Target name: phosphomannomutase from Parcubacteria group (the sequence may be one domain of it).

Target sequence: MLPDKKIITFDVDGTLTPSKSSITPEMANLVKELMKQKMVVAISGARFEQFKNQFLPPFFDDDSMLPFIQNLKLLPTSGSQRFEYDKIKKEWELTDKEPLRKDIKEKAKKLLKEIINSGLYDIPSNPKGDIVEDRDTQITFSACGQLASIEDKRLWDPDKKKREKIKALLEPELPETSILINAYSSIDILPKGFNKAVGLMRLLNKMGLQKSDMIFVGDGLFPGGNDYSVYEAGFETIAVKGPEETAVIIKQWIS

Starting binder, a 65-residue minibinder: MTFSQKLFVAQFVQHQAENGNYDAARRFSDNAKYFSDEKLDRLAERFEEYKETGDDDLLSELLDV

Backbone model:
Amino acid sequence: MLPDKKIITFDVDGTLTPSKSSITPEMANLVKELMKQKMVVAISGARFEQFKNQFLPPFFDDDSMLPFIQNLKLLPTSGSQRFEYDKIKKEWELTDKEPLRKDIKEKAKKLLKEIINSGLYDIPSNPKGDIVEDRDTQITFSACGQLASIEDKRLWDPDKKKREKIKALLEPELPETSILINAYSSIDILPKGFNKAVGLMRLLNKMGLQKSDMIFVGDGLFPGGNDYSVYEAGFETIAVKGPEETAVIIKQWIS
Amino acid sequence: MTFSQKLFVAQFVQHQAENGNYDAARRFSDNAKYFSDEKLDRLAERFEEYKETGDDDLLSELLDV
């Protein structure tokens, strides 16, 4: 029996997918069944291009889903952006964003370059791929580089102490931002006060809905977890340990 | 402190800690916020020169905090 909700929201990594992996055909089919009856929101710290590559193909390549594609909304960069499908143009459109001013982004990039060049905190001198990434509404520092192995990423800062020191250097210089420690080796710089709950509230406000109209499923719904802001903001939440538990929940809903 | 001064403080503290001089690292970290801009800039110049030359005498004022 489906929940008495207008919107079902999922975190992606660790909830709908194994971390940094494509959605499986089995999970995609479960989400398709929800989309036939409910609005589904997928939210992630990742950029929209990752959604296009790892999440969307099963939905977009299935003509039976064409009447329901508009029931899926995507919130990359922790909800600081929202993408909705435009059936007339046949494309995903950026329909909302929380701006990060260009001068703030330029300052953030400059400060990060100074820290990277300083020799502090064992930041690797030979990174794999981009270290500083402009995701439009978010600047992401990836100490080992975006393309580094998960093993290398886990080794650099397992106790978060290096990133806490970097954050402490950045915060006084970037008062217009929120600086979040994420993943194994990353820091995300977002507009001040922004978190996943803010992005979800912006969607609800646009639709004329309330928090009680949405249920959130995620694997980070504990203190210090990347979904915890959603719980603190008073949304109804379901905590899962991984995609397998998510699949069980969806199967129960659609049965 | 300016951002550059904070980076210098962090660099020197890390240098001392890497060499096992944990008490010196702690003293410098605790006291640096009370230094004048002029003192911080002078100490930063001495540390940069030390990094170029290896002359330990350049660190004497940094260790005497």

Both the structures and the effects on binding described here were computed from models; none has been tested in the laboratory.

## Trial 1: L7E/A10E/Q14N

All three mutations sat on the binder's helix 1. L7 packed on the target's E114 and A10 on the target's L120. Q14 also packed on L120, while its side chain hydrogen-bonded to the backbone of the target's G119 and Y121.

The triple mutant scored far below the starting design, which stayed the incumbent. The model no longer placed the binder with confidence, so there were no new contacts to read. A likely contributor is charge: L7E would put an acid where a greasy residue had met the acidic E114.

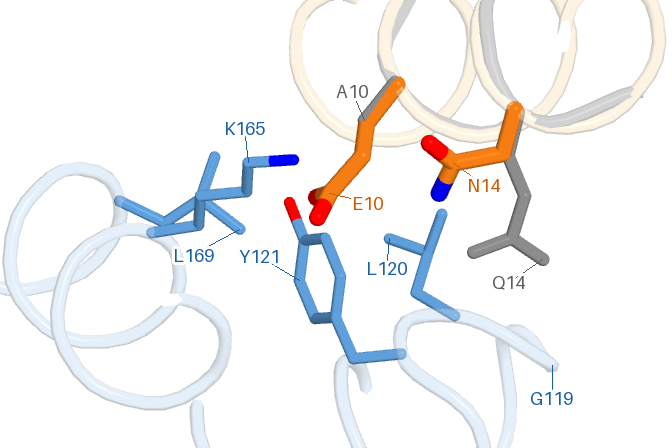
Close-up of Q14N and A10E laid onto the earlier design's pose, with the old side chains gray, the new ones orange, and the target's G119, L120, Y121, K165 and L169 blue. Only one of the repeated predictions is pictured each time, with dashes for its possible hydrogen bonds; a bond that most other predictions lack is treated as absent in the text.

## Trial 2: S4K/A10L/Q14W

These mutations were also on helix 1. S4 only grazed the target's E114, A10 packed on L120, and Q14 had the hydrogen bonds and packing described above.

The model rated this design more likely to bind than the incumbent, and all three mutations were carried forward. L10 now reached the target's L120, K165 and L169. W14 gave up Q14's hydrogen bonds and packed on Y121 and K162. K4 still only grazed E114. Nearby, L7 gained packing on I115, S118 and L120, while Q11 lost a hydrogen bond to the backbone of S118. The gain probably came from the larger nonpolar surface, though the trial cannot divide credit among the three.

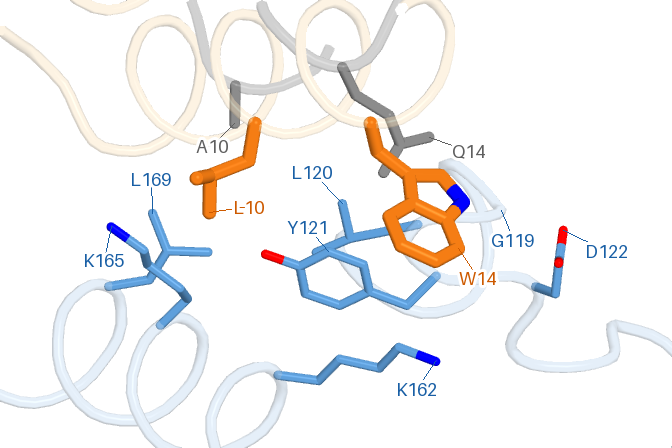
Close-up of Q14W and A10L, with the target's G119, L120, Y121, D122, K162, K165 and L169 drawn.

## Trial 3: K6R/S29E

K6, on helix 1, packed on the target's L169. S29, on helix 2, had no steady contact with the target.

The double mutant scored above the incumbent and replaced it, so both mutations were kept. R6 still packed on L169, and its side chain added a hydrogen bond to that residue's backbone and a salt bridge with the target's E173. E29 formed a salt bridge with the target's K165. Two new pairs of opposite charges are a reasonable explanation, but which mattered more is unknown.

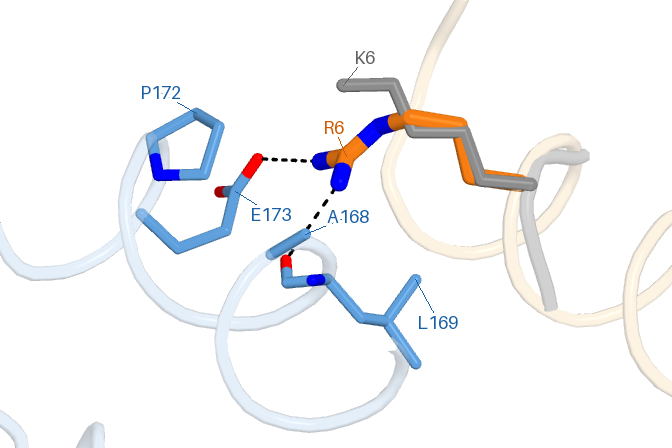
Close-up of K6R, with the target's A168, L169, P172 and E173 drawn.

## Trial 4: F3I/E18L

F3, near the start of helix 1, packed on five target residues: L111, E114, I115, L169 and E173. E18, toward the end of the same helix, sat close to the target's D122, which carries the same negative charge.

This pair was computed to be strongly unfavorable, and the incumbent stood. No confident placement remained, so the contacts cannot say which mutation did the harm. One plausible factor is that isoleucine lacks the broad aromatic ring that F3 had laid across those five residues.

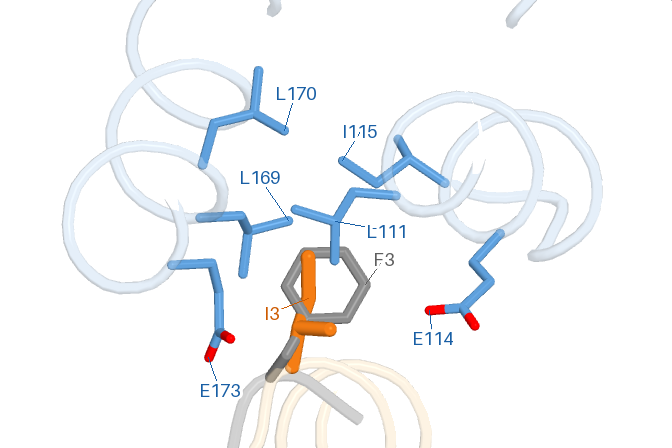
Close-up of F3I, with the target's L111, E114, I115, L169, L170 and E173 drawn.

## Trial 5: E18Q/E52A/T53S

E18 was again the residue near the target's D122. E52 and T53, both on helix 3, had no steady contact with the target.

By the model, this design was more likely to bind than the incumbent, and all three mutations were carried forward. Q18 made only slight contact with D122, residues 52 and 53 still touched nothing steadily, and Q11 regained its hydrogen bond to the backbone of S118. Removing a negative charge from beside D122 probably helped, although the helix 3 mutations came along and their share is unknown.

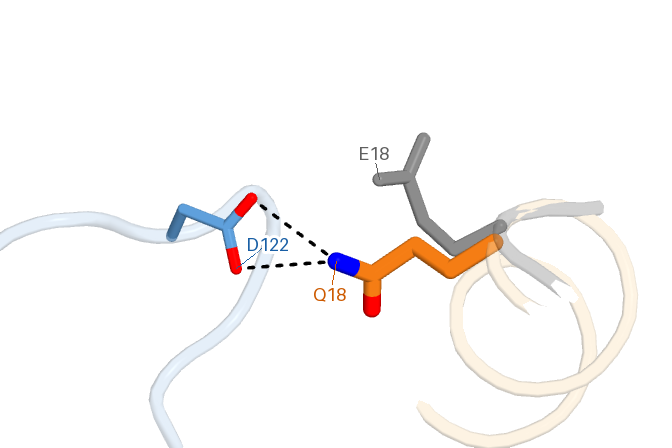
Close-up of E18Q, with the target's D122 drawn.

## Trial 6: Q11A/D23E/D57A

Q11, in the middle of helix 1, packed on the target's S118 and hydrogen-bonded to its backbone through the side chain. D23 on helix 2 and D57 on helix 4 had no steady target contact.

The score was level with the incumbent's, which was retained. A11 only skimmed S118 and L120, but the binder's K51 now hydrogen-bonded to the backbone of S118. That replacement may have offset the loss of the glutamine.

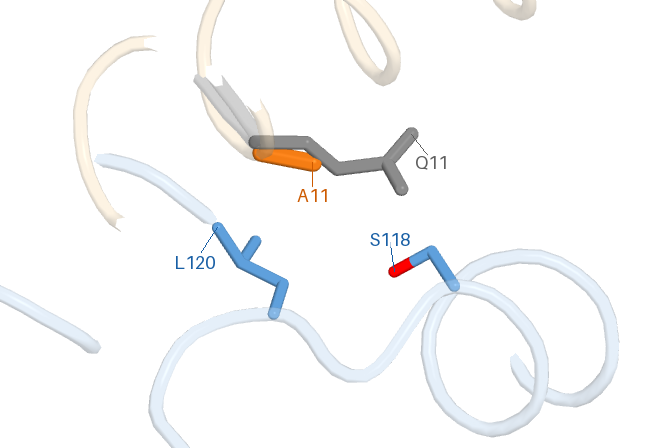
Close-up of Q11A from this trial, with the target's S118 and L120 drawn.

## Trial 7: Q11A/D30E/K33P

Q11A returned with different partners. D30 and K33, both on helix 2, had no steady contact with the target.

Again there was little to separate the variant from the incumbent, which stayed in place. A11 made the same slight contacts with S118 and L120, and K51 again supplied a hydrogen bond to the backbone of S118. The repeat fits the idea that the model can do without Q11's side chain.

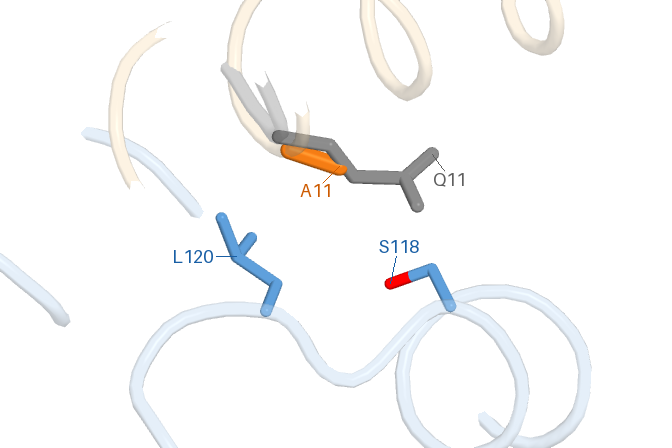
Close-up of Q11A from this trial, with the target's S118 and L120 drawn.

## Trial 8: F3L/K4E/Q11F

F3 still packed on its five target residues. K4 now formed a salt bridge with the target's E114, and Q11 had its contacts with S118.

The triple mutant scored far below the incumbent, which was kept. The binder had no confident placement, so the three effects cannot be separated. The clearest suspect is K4E, which would set an acid against the acidic E114 in place of an attractive pair.

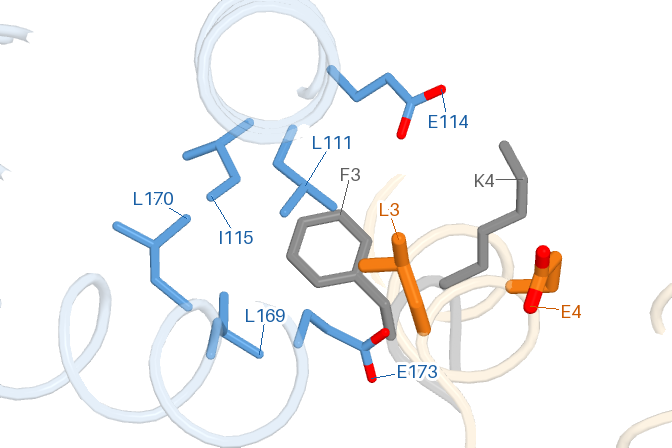
Close-up of F3L and K4E, with the target's L111, E114, I115, L169, L170 and E173 drawn.

## Trial 9: F3Y/K4R/Q11N

The same three helix 1 positions were changed again, starting from the same contacts.

This version came out about even with the incumbent, which was not replaced. Y3 kept packing on L111, E114, L169 and E173, and its side chain gained a hydrogen bond to the backbone of L111. R4 kept the salt bridge with E114, though it also sat near the like-charged K110 of the target. N11 hydrogen-bonded to S118 and packed on L120. All three substitutions were conservative, keeping the ring, the positive charge and the polar amide, which probably explains the small effect.

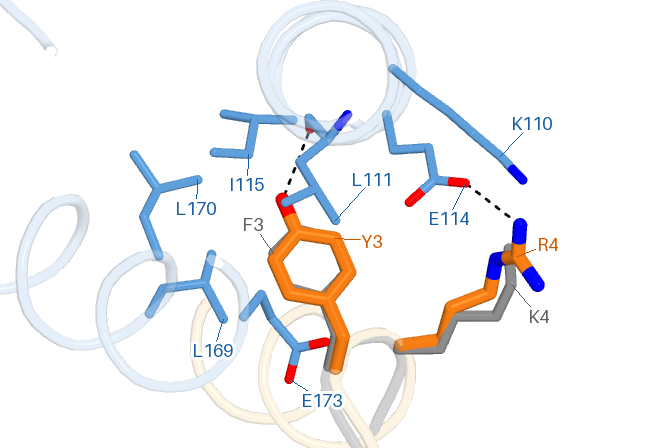
Close-up of F3Y and K4R, with the target's K110, L111, E114, I115, L169, L170 and E173 drawn.

## Trial 10: F3I/L7K

F3 had its usual five partners. L7 packed on the target's E114, I115, S118, L120 and L169.

The model judged this pair far less likely to bind, and the incumbent remained. No confident placement survived. L7K would put a charge among largely nonpolar neighbors, a probable cost even with E114 nearby, but F3I changed at the same time.

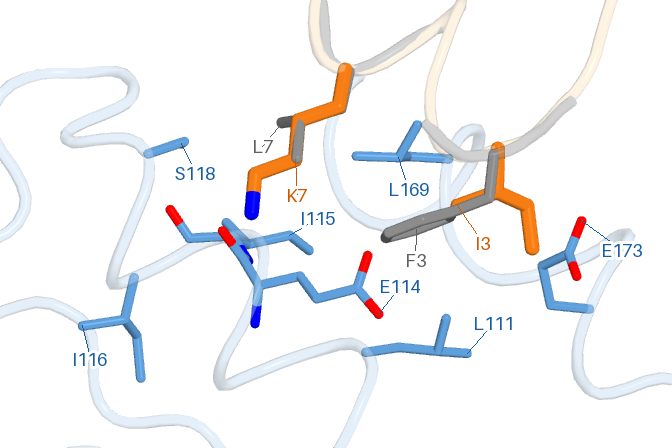
Close-up of F3I and L7K laid onto the earlier design's pose, with the target's L111, E114, I115, I116, S118, L169 and E173 drawn.

## Trial 11: K4S/W14R/N19K

K4 held its salt bridge with E114, and W14 packed on the target's Y121 and K162. N19, near the end of helix 1, had no steady target contact.

The design was computed to be far less favorable than the incumbent, which stayed. S4 kept only a hydrogen bond to E114. R14 packed on L120, formed a salt bridge with D122 and hydrogen-bonded to the backbone of G119. Even so, R6 lost its hydrogen bond to the backbone of L169, and L7 and L10 each lost some packing. The new polar contacts apparently did not make up for the lost tryptophan packing and K4 salt bridge.

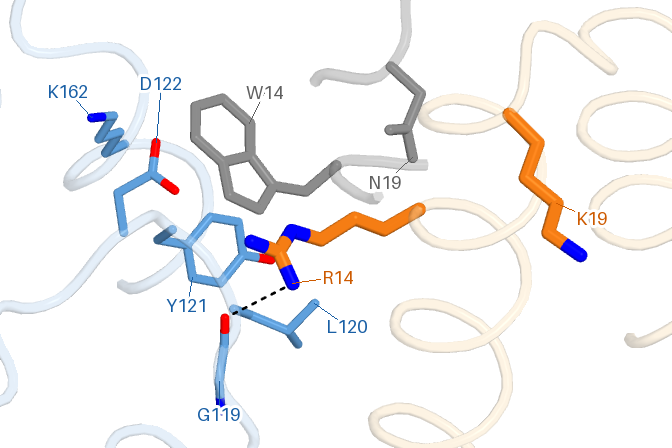
Close-up of W14R and N19K, with the target's G119, L120, Y121, D122 and K162 drawn.

## Trial 12: F3M/R6H

F3 packed on its five partners. R6 packed on L169, hydrogen-bonded to its backbone and formed a salt bridge with E173.

The score fell far below the incumbent's, so neither mutation was kept. The model gave no confident placement. Methionine is nonpolar but has no ring, and histidine is shorter than arginine and often uncharged; either change could have contributed.

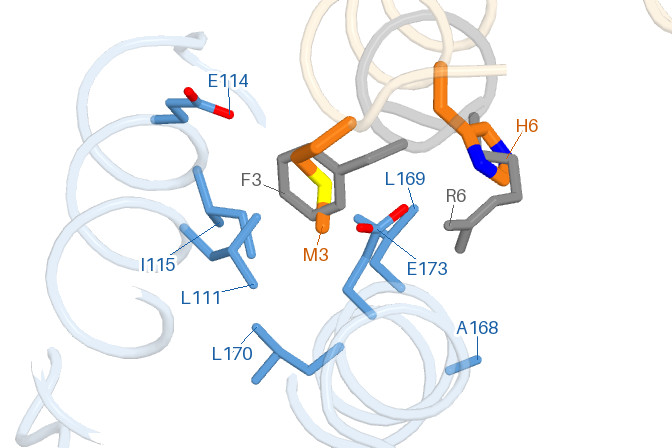
Close-up of F3M and R6H, with the target's L111, E114, I115, A168, L169, L170 and E173 drawn.

## Trial 13: H15D/E29S/D64A

E29, on helix 2, formed the salt bridge with the target's K165. H15 on helix 1 and D64 in a loop had no steady target contact.

This variant was computed to be strongly unfavorable, and the incumbent held. S29 touched nothing steadily, so the salt bridge was gone, and L7 lost its packing on I115. Losing the charge pair probably hurt, but these contacts do not fully explain so large a drop.

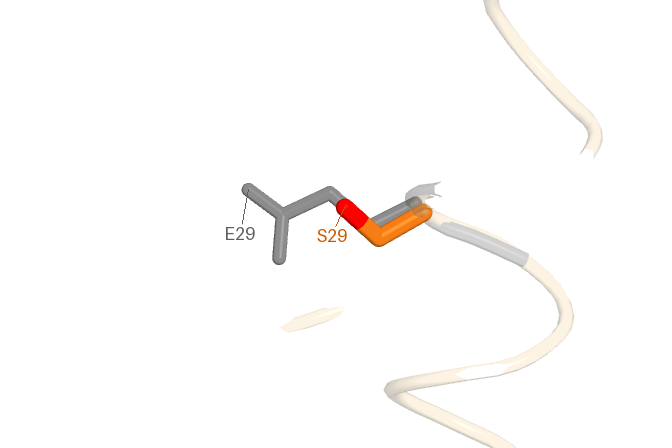
Close-up of E29S, with the old binder laid onto the new pose and no target residue close enough to be drawn.

## Trial 14: R6K/W14H/A24V

R6 and W14 had the contacts already described. A24, on helix 2, had no steady target contact.

The model placed this design far below the incumbent, which was unchanged. K6 kept only its packing on L169, and H14 packed on L120 instead of Y121 and K162. The E29 salt bridge with K165 also disappeared, as did some packing by L7 and L10. Histidine's smaller ring probably covers less surface than tryptophan's, but R6K cannot be ruled out as a cause.

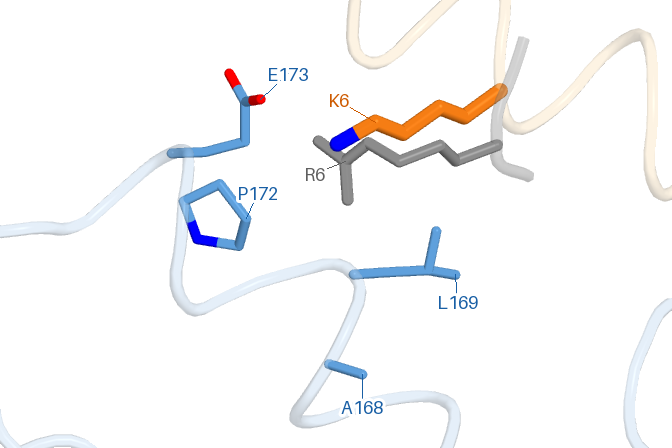
Close-up of R6K, with the target's A168, L169, P172 and E173 drawn.

## Trial 15: Q11A/L63R

Q11 once more had its contacts with S118. L63, on helix 4, had no steady target contact.

The result was a near tie, and the incumbent stayed. A11 merely brushed S118 and L120, K51 again hydrogen-bonded to the backbone of S118, and W14 added packing on L120. These gains may have balanced the loss at position 11.

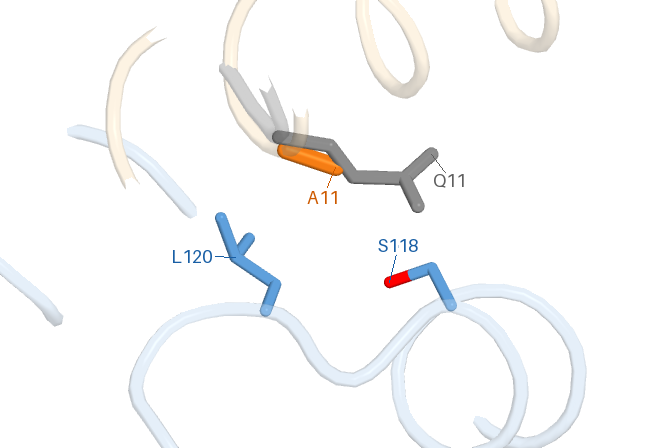
Close-up of Q11A from this trial, with the target's S118 and L120 drawn.

## Trial 16: F3E/K4E/L10V

F3 packed on its five target residues, K4 paired with E114, and L10 packed on L120, K165 and L169.

The triple mutant was, by the model, far less likely to bind than the incumbent, which was retained. The confident placement was lost. Two new acids near the target's E114 and E173 would be expected to repel them, while the effect of L10V is hidden behind those changes.

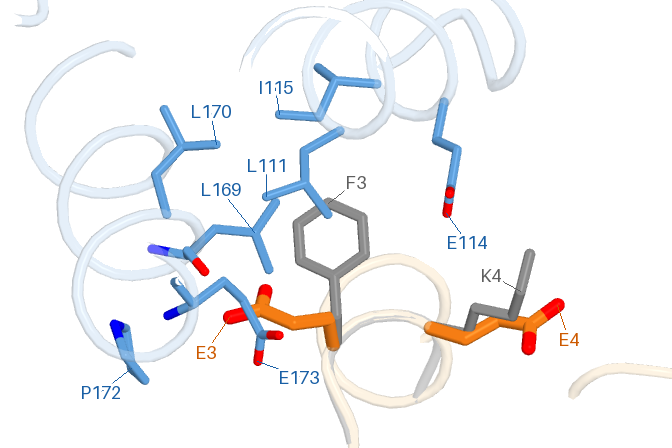
Close-up of F3E and K4E laid onto the earlier design's pose, with the target's L111, E114, I115, L169, L170, P172 and E173 drawn.

## Trial 17: W14K/Q18E

W14 packed on Y121 and K162, and Q18 made slight contact with D122.

The pair scored far below the incumbent, and neither mutation was adopted. K14 hydrogen-bonded to the backbone of G119 but did not replace the tryptophan's packing, and E18 had no steady contact. L7 and L10 also lost some of their packing. A lysine beside the target's K162 is a poor match in charge, which may have added to the loss.

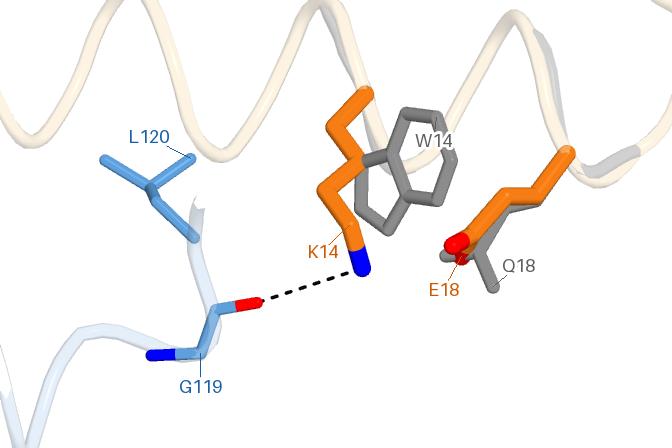
Close-up of W14K and Q18E, with the old binder laid onto the new pose and the target's G119 and L120 drawn.

## The final design

The design adopted in Trial 5 was the overall best, and it scored far above the starting design. It carries S4K/K6R/A10L/Q14W/E18Q/S29E/E52A/T53S, and its modeled interface is confident.

Final sequence: MTFKQRLFVLQFVWHQAQNGNYDAARRFEDNAKYFSDEKLDRLAERFEEYKASGDDDLLSELLDV

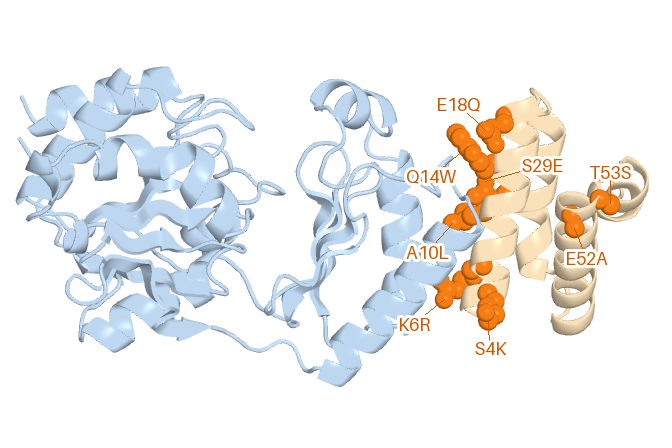
The whole final complex, with the target pale blue, the binder pale orange, and the side chains that differ from the start shown as orange spheres.

## What this target wants from a binder

The predictions favor a helix 1 that lays a nonpolar face on the target, with charged residues around it. Position 3 appears to need an aromatic ring: phenylalanine and tyrosine both served, while every design with isoleucine, leucine, methionine or glutamate there fell far behind, always alongside other mutations. Positions 7 and 10 favor leucine, set among the target's I115, L120 and L169. Position 14 favors tryptophan against Y121 and K162; arginine, histidine and lysine all came with large losses, though never alone.

Charge should complement the target. A positive residue at position 4 suits E114, arginine at 6 suits E173 and the backbone of L169, and glutamate at 29 suits K165. Acids are best avoided at position 4, facing E114, and probably at 18, near D122. Position 11 is tolerant: alanine and asparagine cost little, while phenylalanine was tried only in a design that failed for reasons that cannot be separated.